Designing a minibinder against a lumazine-binding protein

The target is a lumazine-binding protein from Pseudomonadota bacteria, or possibly one domain of it. Its site combines an alanine-rich helix near the N-terminus with a neighbouring strand, offering both small nonpolar side chains and backbone groups available for hydrogen bonds.

The target sequence is: MSTAYAELAAAMQLYFDGFYEGDVGTLKRVFHPCCHLISGTGGTLADEDMEAVYARIAARTNPARTGQARYDRILSIHLSGPETALVTCRIGIEPKLFTDYLNFVKLDGRWQIVSKVYSWVLIEDAAGALPAATAQAAE

The starting binder, 83 residues long, is: GKIKESSKDEFISVLKEKVPEDAKLEVIEENGMLTALVEAKNYNLAAILQQGGEVFVVLEKPDGTDNVTIALDQLDEYIKKVN

Co-folded model of the target and the binder:
Amino acid sequence: MSTAYAELAAAMQLYFDGFYEGDVGTLKRVFHPCCHLISGTGGTLADEDMEAVYARIAARTNPARTGQARYDRILSIHLSGPETALVTCRIGIEPKLFTDYLNFVKLDGRWQIVSKVYSWVLIEDAAGALPAATAQAAE
Amino acid sequence: GKIKESSKDEFISVLKEKVPEDAKLEVIEENGMLTALVEAKNYNLAAILQQGGEVFVVLEKPDGTDNVTIALDQLDEYIKKVN
């Protein structure tokens, strides 16, 4: 049995924590510099390179500072060989709930995201599909 | 997923009830994620315990092909299909 599933789950915890805390240093451990974040939600193309993504995250109030609930969830992991994977997940940055399609490669012993395509809905519109929200202190 | 936020022991216990007694089981904990890797005669699986107690499972053939992601409560049905 490949250990890649455990490695990818561990990488996803960095992904979840990095967005929740607004921690660019943590996110750089999981994103490859070549990655773009791309979305067509609402019929308008969003396309950001990692420099733009990190600048935006560093400039905003992160979810942890306002005590937002966590919506983090790995939905699937699909491996192709020892170095290629698709991970799908949920993450919440209020008021939006994101569904992310993350293409990973393993380079130099590290799983890194080289492509992110995502969609989003308002959390209020998805309430019946969400895990129980927690507004408890960051653990 | 039915596993509460409780413990590694409960996660392992639930998995052992669902997999053959002679299956190889390895548990890996990293970055707060708990993953069980199971090698059985007719399948392999990875079960991942997420925060909030939800578990998902990746099930594959012994040679690592044909993987599918399912919920823990669907595992019994899928194991029957590969046996």

The binder presents its strands to this site. Its Ile28, Glu30, Met33, Thr35 and Ile48 cover the target's helical Ala6, Ala9 and Ala10, while its Gln50, Glu54 and Phe56 meet the target strand between Arg73 and Ile77. All structures and binding effects here come from computation, not experiment.

What does p.Glu39Leu do to the starting binder? Predicted affinity increases, and the edit is kept. The glutamate hydrogen-bonds to the backbone of target Met1, whereas leucine only rests against that residue. A nonpolar neighbour may suit methionine, though binder Thr69 also gains a hydrogen bond to the backbone of target Ile77.

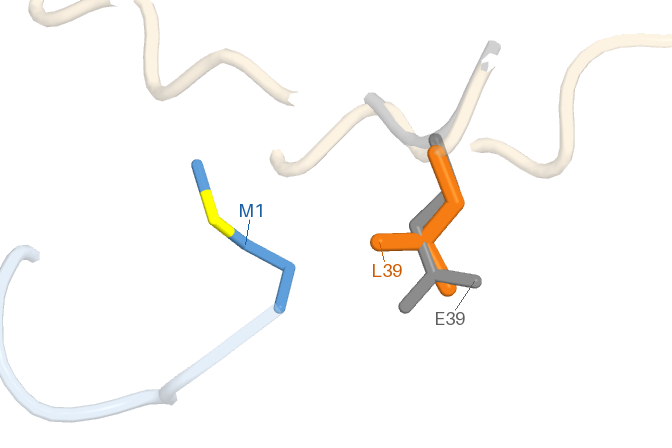
The p.Glu39Leu edit beside target Met1, with the old side chain gray, the new one orange and the target blue. Each close-up shows one of several predicted models, with close polar atoms joined by dashes; the description keeps to bonds found in a majority of the models.

How does p.Lys18Arg, in the binder's helix, fare? It decreases predicted affinity, so lysine stays. Neither side chain makes lasting contact with the target. Binder Asn67 and Thr69 lose hydrogen bonds to the target backbone, but the contacts do not explain how the edit causes this.

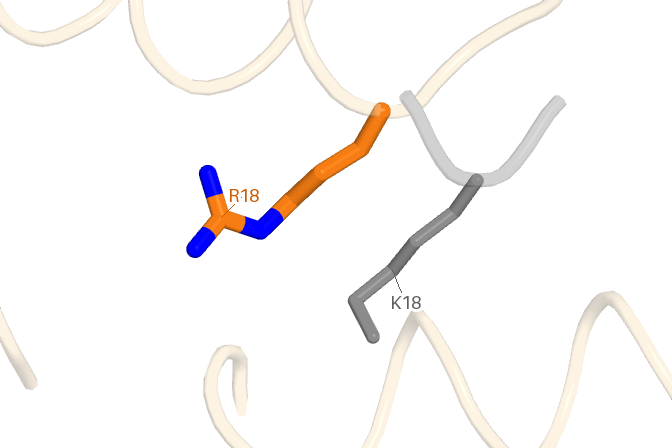
The p.Lys18Arg edit, with no target residue near enough to draw.

What about p.Leu39Phe/p.Leu45Ile/p.Glu54Pro? Predicted affinity decreases, and the variant is dropped. Binder positions 39 and 45 lose touch with target Met1, and proline cannot keep the salt bridge to target Arg73. Proline also tends to disrupt strands, but no single edit can be blamed.

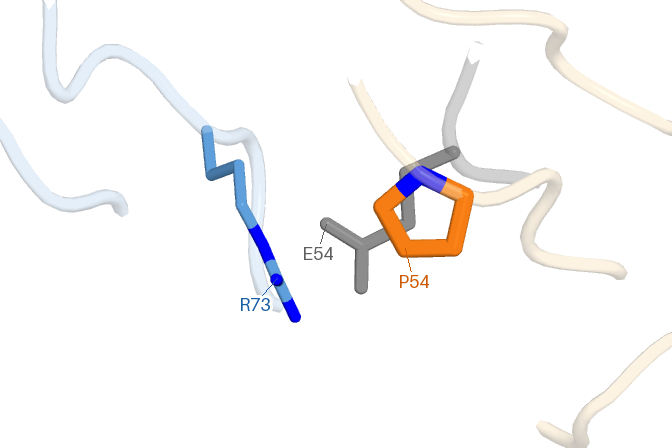
The p.Glu54Pro edit beside target Arg73.

Does swapping isomers with p.Leu37Ile matter? Yes, predicted affinity decreases. Binder Leu37 reaches target Met1 and Thr3, while isoleucine keeps only Met1 and the binder shifts. Branching closer to the backbone probably fits this spot less well, and leucine is retained.

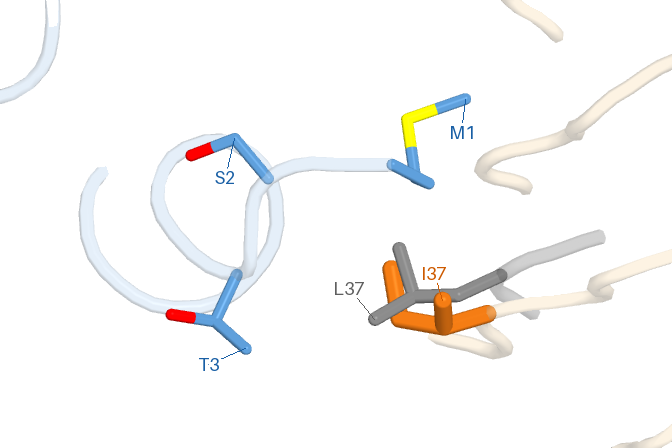
The p.Leu37Ile edit with target Met1, Ser2 and Thr3.

What follows from p.Val58Tyr? A large decrease in predicted affinity rules it out. Binder Val58 sits against target Tyr5. Tyrosine additionally reaches target Ile77, but binder Phe56 loses that same residue, and binder Ile28 and Leu37 also lose contacts. The ring may crowd its neighbours.

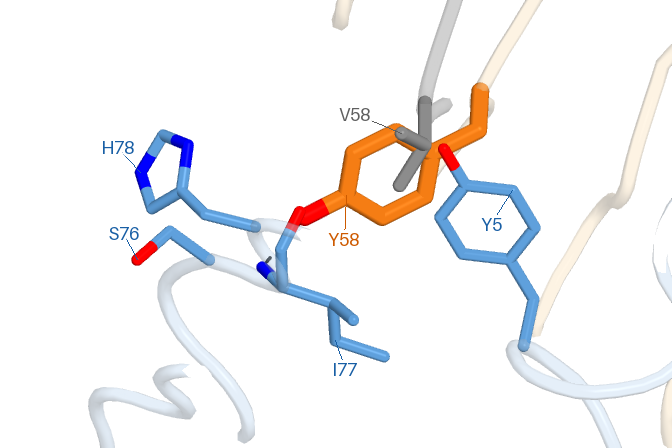
The p.Val58Tyr edit with target Tyr5, Ser76, Ile77 and His78.

What happens with p.Glu54Gln? Predicted affinity increases greatly, making this the best design so far. The salt bridge to target Arg73 disappears, and glutamine only grazes that residue. Meanwhile, binder Ile48 gains packing against target Ala9 and Ile74, and binder Asn31 against target Leu14. An exposed salt bridge can be worth little, and releasing this one may let the binder settle better.

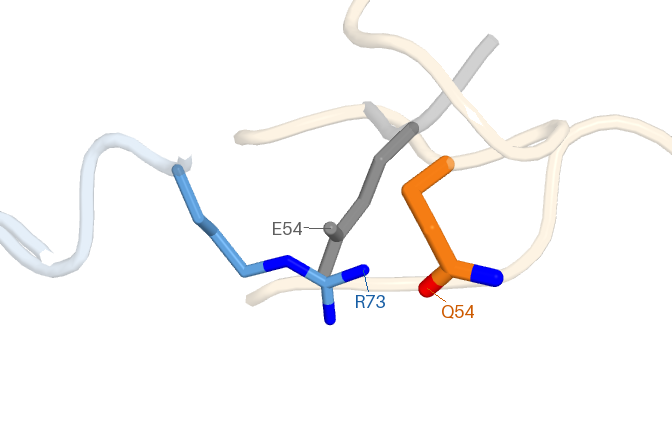
The p.Glu54Gln edit beside target Arg73.

How does the design respond to p.Gly1Val/p.Leu39Lys/p.Phe56Leu? Its predicted affinity increases, and all three edits carry forward. Binder Val1 and Lys39 turn glancing contacts with target Arg70 and Met1, respectively, into packing. Binder Leu56 keeps target Ile74, Leu75 and Ser76 but gives up Ile77. This variant alone cannot divide the credit.

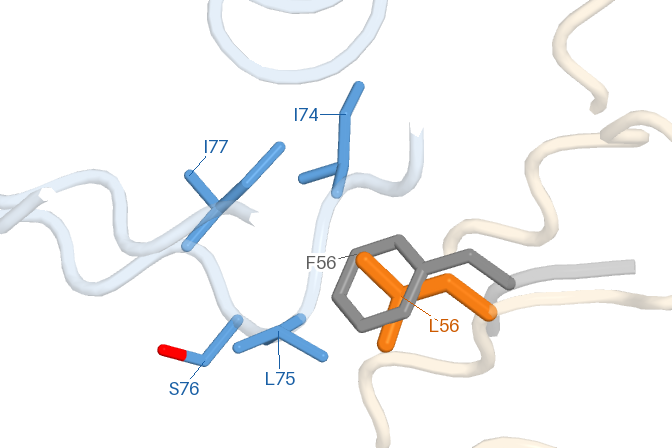
The p.Phe56Leu edit with target Ile74, Leu75, Ser76 and Ile77.

What if p.Leu56Phe restores the ring alone? Predicted affinity decreases sharply, so leucine stays. Phenylalanine regains target Ile77 but loses Leu75 and Ser76. The binder moves, and its Gln51 loses hydrogen bonds to the backbone of target Arg70 and Asp72. With Val1 and Lys39 in the binder, the smaller leucine appears to fit much better.

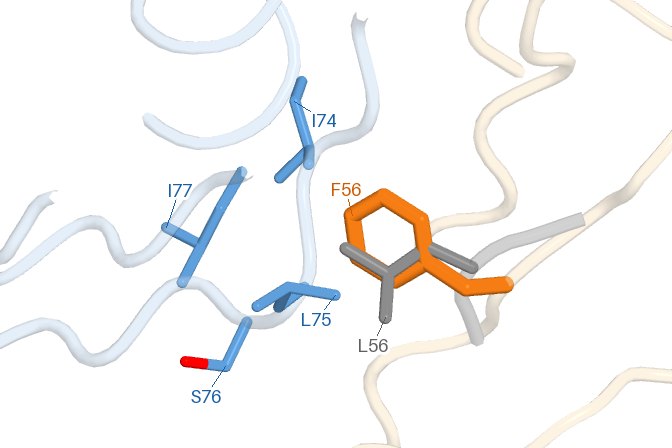
The p.Leu56Phe edit against target residues Ile74 through Ile77.

And p.Lys39Arg? Predicted affinity is essentially unchanged, and lysine remains. Both side chains lie against target Met1, suggesting that either long, positively charged residue can supply this contact.

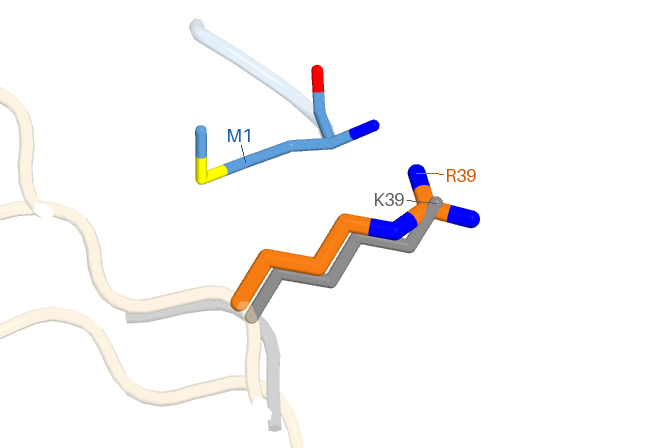
The p.Lys39Arg edit beside target Met1.

What is the effect of p.Gln50Met? Predicted affinity decreases, and the edit is discarded. Methionine still touches target Arg73 and Ile74, but lacks the amide with which glutamine can hydrogen-bond to the Ile74 backbone. That lost bond probably provides something packing alone cannot.

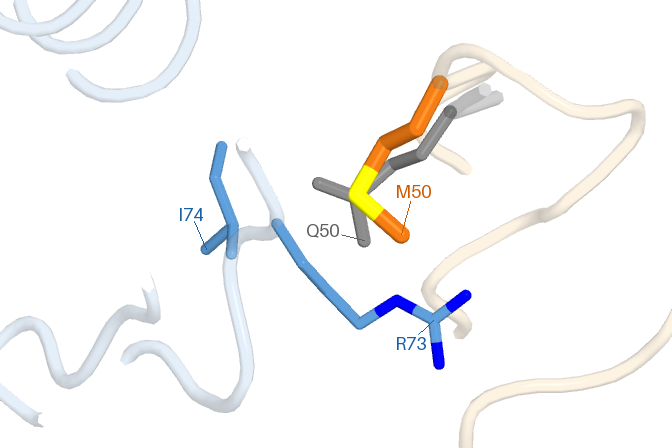
The p.Gln50Met edit with target Arg73 and Ile74.

Does p.Lys24Tyr make a difference? Predicted affinity stays about level, and the edit is not adopted. Neither residue engages the target steadily, which fits a position outside the interface.

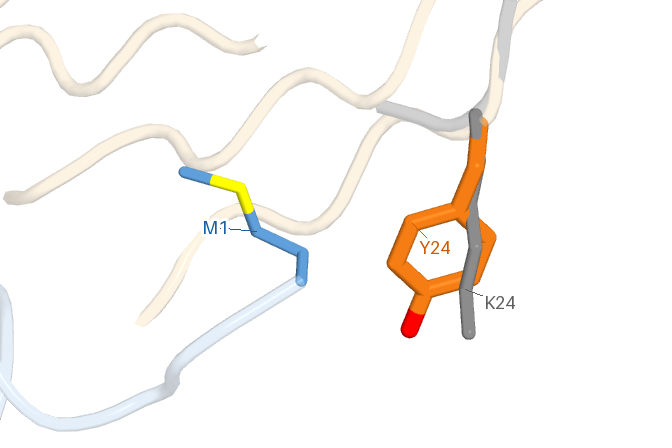
The p.Lys24Tyr edit, with target Met1 drawn.

What comes of p.Met33Phe/p.Gln50Tyr/p.Glu60Met? Predicted affinity decreases steeply, and the variant is set aside. Beforehand, binder Met33 touches target Ala9 and Gln13, while binder Gln50 and Glu60 hydrogen-bond to target Ile74 and Tyr5. Afterwards, the binder cannot be placed reliably, so added bulk and lost hydrogen bonds are only possible explanations.

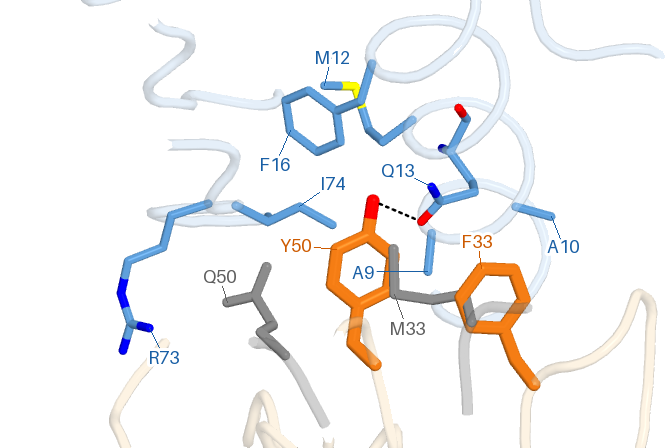
The p.Gln50Tyr and p.Met33Phe edits, with target residues including Ala9, Gln13, Arg73 and Ile74.

How does p.Glu30Leu compare with the best design so far? It greatly decreases predicted affinity, so glutamate stays. Binder Glu30 rests on target Ala10, and leucine extends this to Ala6 and Glu7. However, the binder shifts, separating its Asn31 from target Gln13 and its Gln50 from target Arg73. The extra local packing seems to come at the expense of the wider fit.

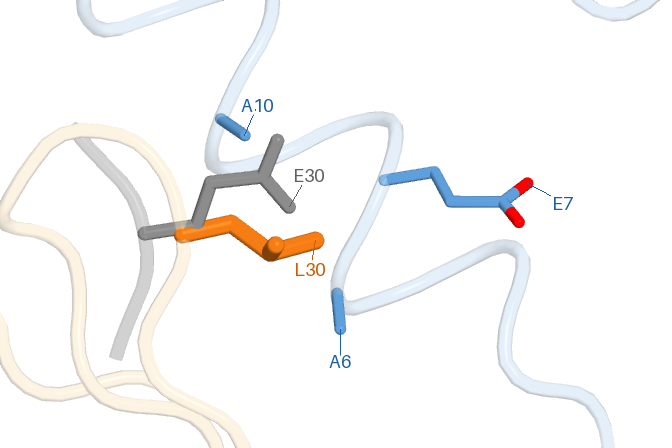
The p.Glu30Leu edit with target Ala6, Glu7 and Ala10.

Where does p.Glu30Ile/p.Leu37Arg/p.Gly52Ser lead? Predicted affinity decreases, and none of the edits is kept. Binder Ile30 adds target Ala6, binder Arg37 trades target Thr3 for a hydrogen bond to the Ser2 backbone, and binder position 52 still only brushes the target. Binder Asn31 loses its backbone bond to target Ala10 and its packing with Gln13 and Leu14, a plausible cost that cannot be assigned to one edit.

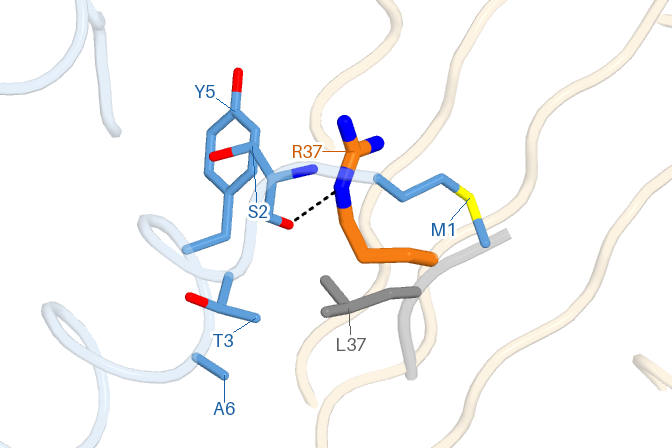
The p.Leu37Arg edit with target Met1, Ser2, Thr3, Tyr5 and Ala6.

What does p.Thr35Ser/p.Leu37Lys/p.Gln54Ile bring? The decrease in predicted affinity is large, and the variant is dropped. Lacking threonine's methyl group, binder Ser35 hardly reaches target Ala6. Binder Lys37 bonds to the backbone of target Met1 but loses Thr3, while binder Ile54 still meets target Arg73. The binder also shifts, perhaps because the combined edits weaken its packing against the helix.

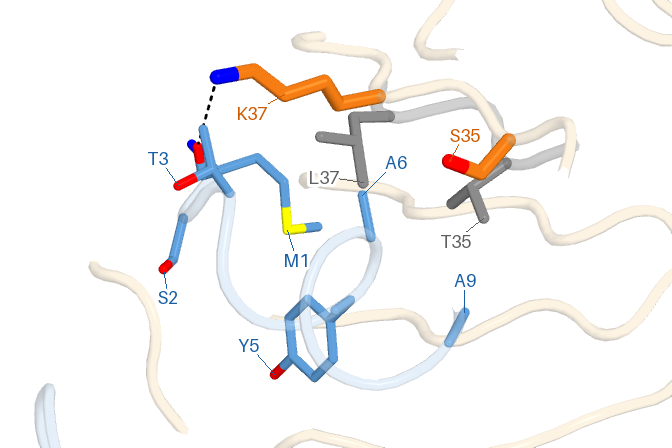
The p.Leu37Lys and p.Thr35Ser edits, with target residues including Met1, Thr3, Ala6 and Ala9.

What results from p.Met33Ser/p.Gln50His/p.Val58Glu? Predicted affinity decreases greatly, and the best design so far stands. No trustworthy bound arrangement emerges, so the new contacts are unknown. The edits shorten the side chain covering target Ala9 and Gln13, replace the hydrogen-bond partner of target Ile74, and put a charge where valine meets target Tyr5. Any of these could contribute.

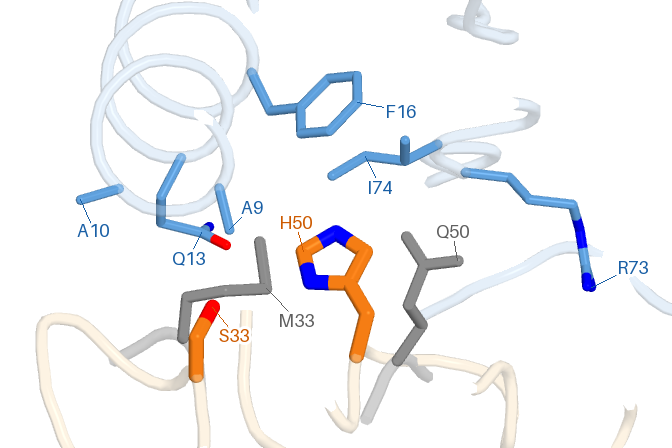
The p.Gln50His and p.Met33Ser edits, with target residues including Ala9, Gln13, Arg73 and Ile74.

The best design overall carries p.Gly1Val/p.Glu39Lys/p.Glu54Gln/p.Phe56Leu relative to the start, and its predicted affinity is much higher.

Its sequence is: VKIKESSKDEFISVLKEKVPEDAKLEVIEENGMLTALVKAKNYNLAAILQQGGQVLVVLEKPDGTDNVTIALDQLDEYIKKVN

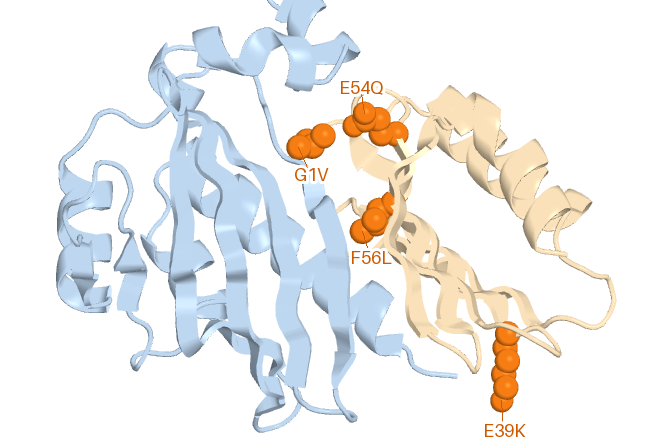
The whole final complex, with the target pale blue, the binder pale orange and side chains that differ from the start as orange spheres.

Along the target strand, the predictions favor modest size and neutral amides. Binder position 54 does much better with glutamine than glutamate beside target Arg73, and Leu56 suits target Ile74 through Ser76 better than phenylalanine in the final setting. Binder Gln50 hydrogen-bonds to the target backbone and outperforms methionine. Binder Gln51 and Asn67 also bond to the backbone nearby, though no edit tests them.

Along the target helix and N-terminus, the favored binder keeps Glu30 and Asn31 at target Ala10, Leu37 across target Met1 and Thr3, and a compact Val58 against target Tyr5. Binder position 39 accepts lysine or arginine beside target Met1. Binder Met33, Thr35 and Glu60 look worth preserving, although the evidence comes only from combined edits. The predictions argue against tyrosine at binder position 58, isoleucine at 37 and leucine at 30, and more broadly against gaining a local contact while disturbing the fit across helix and strand.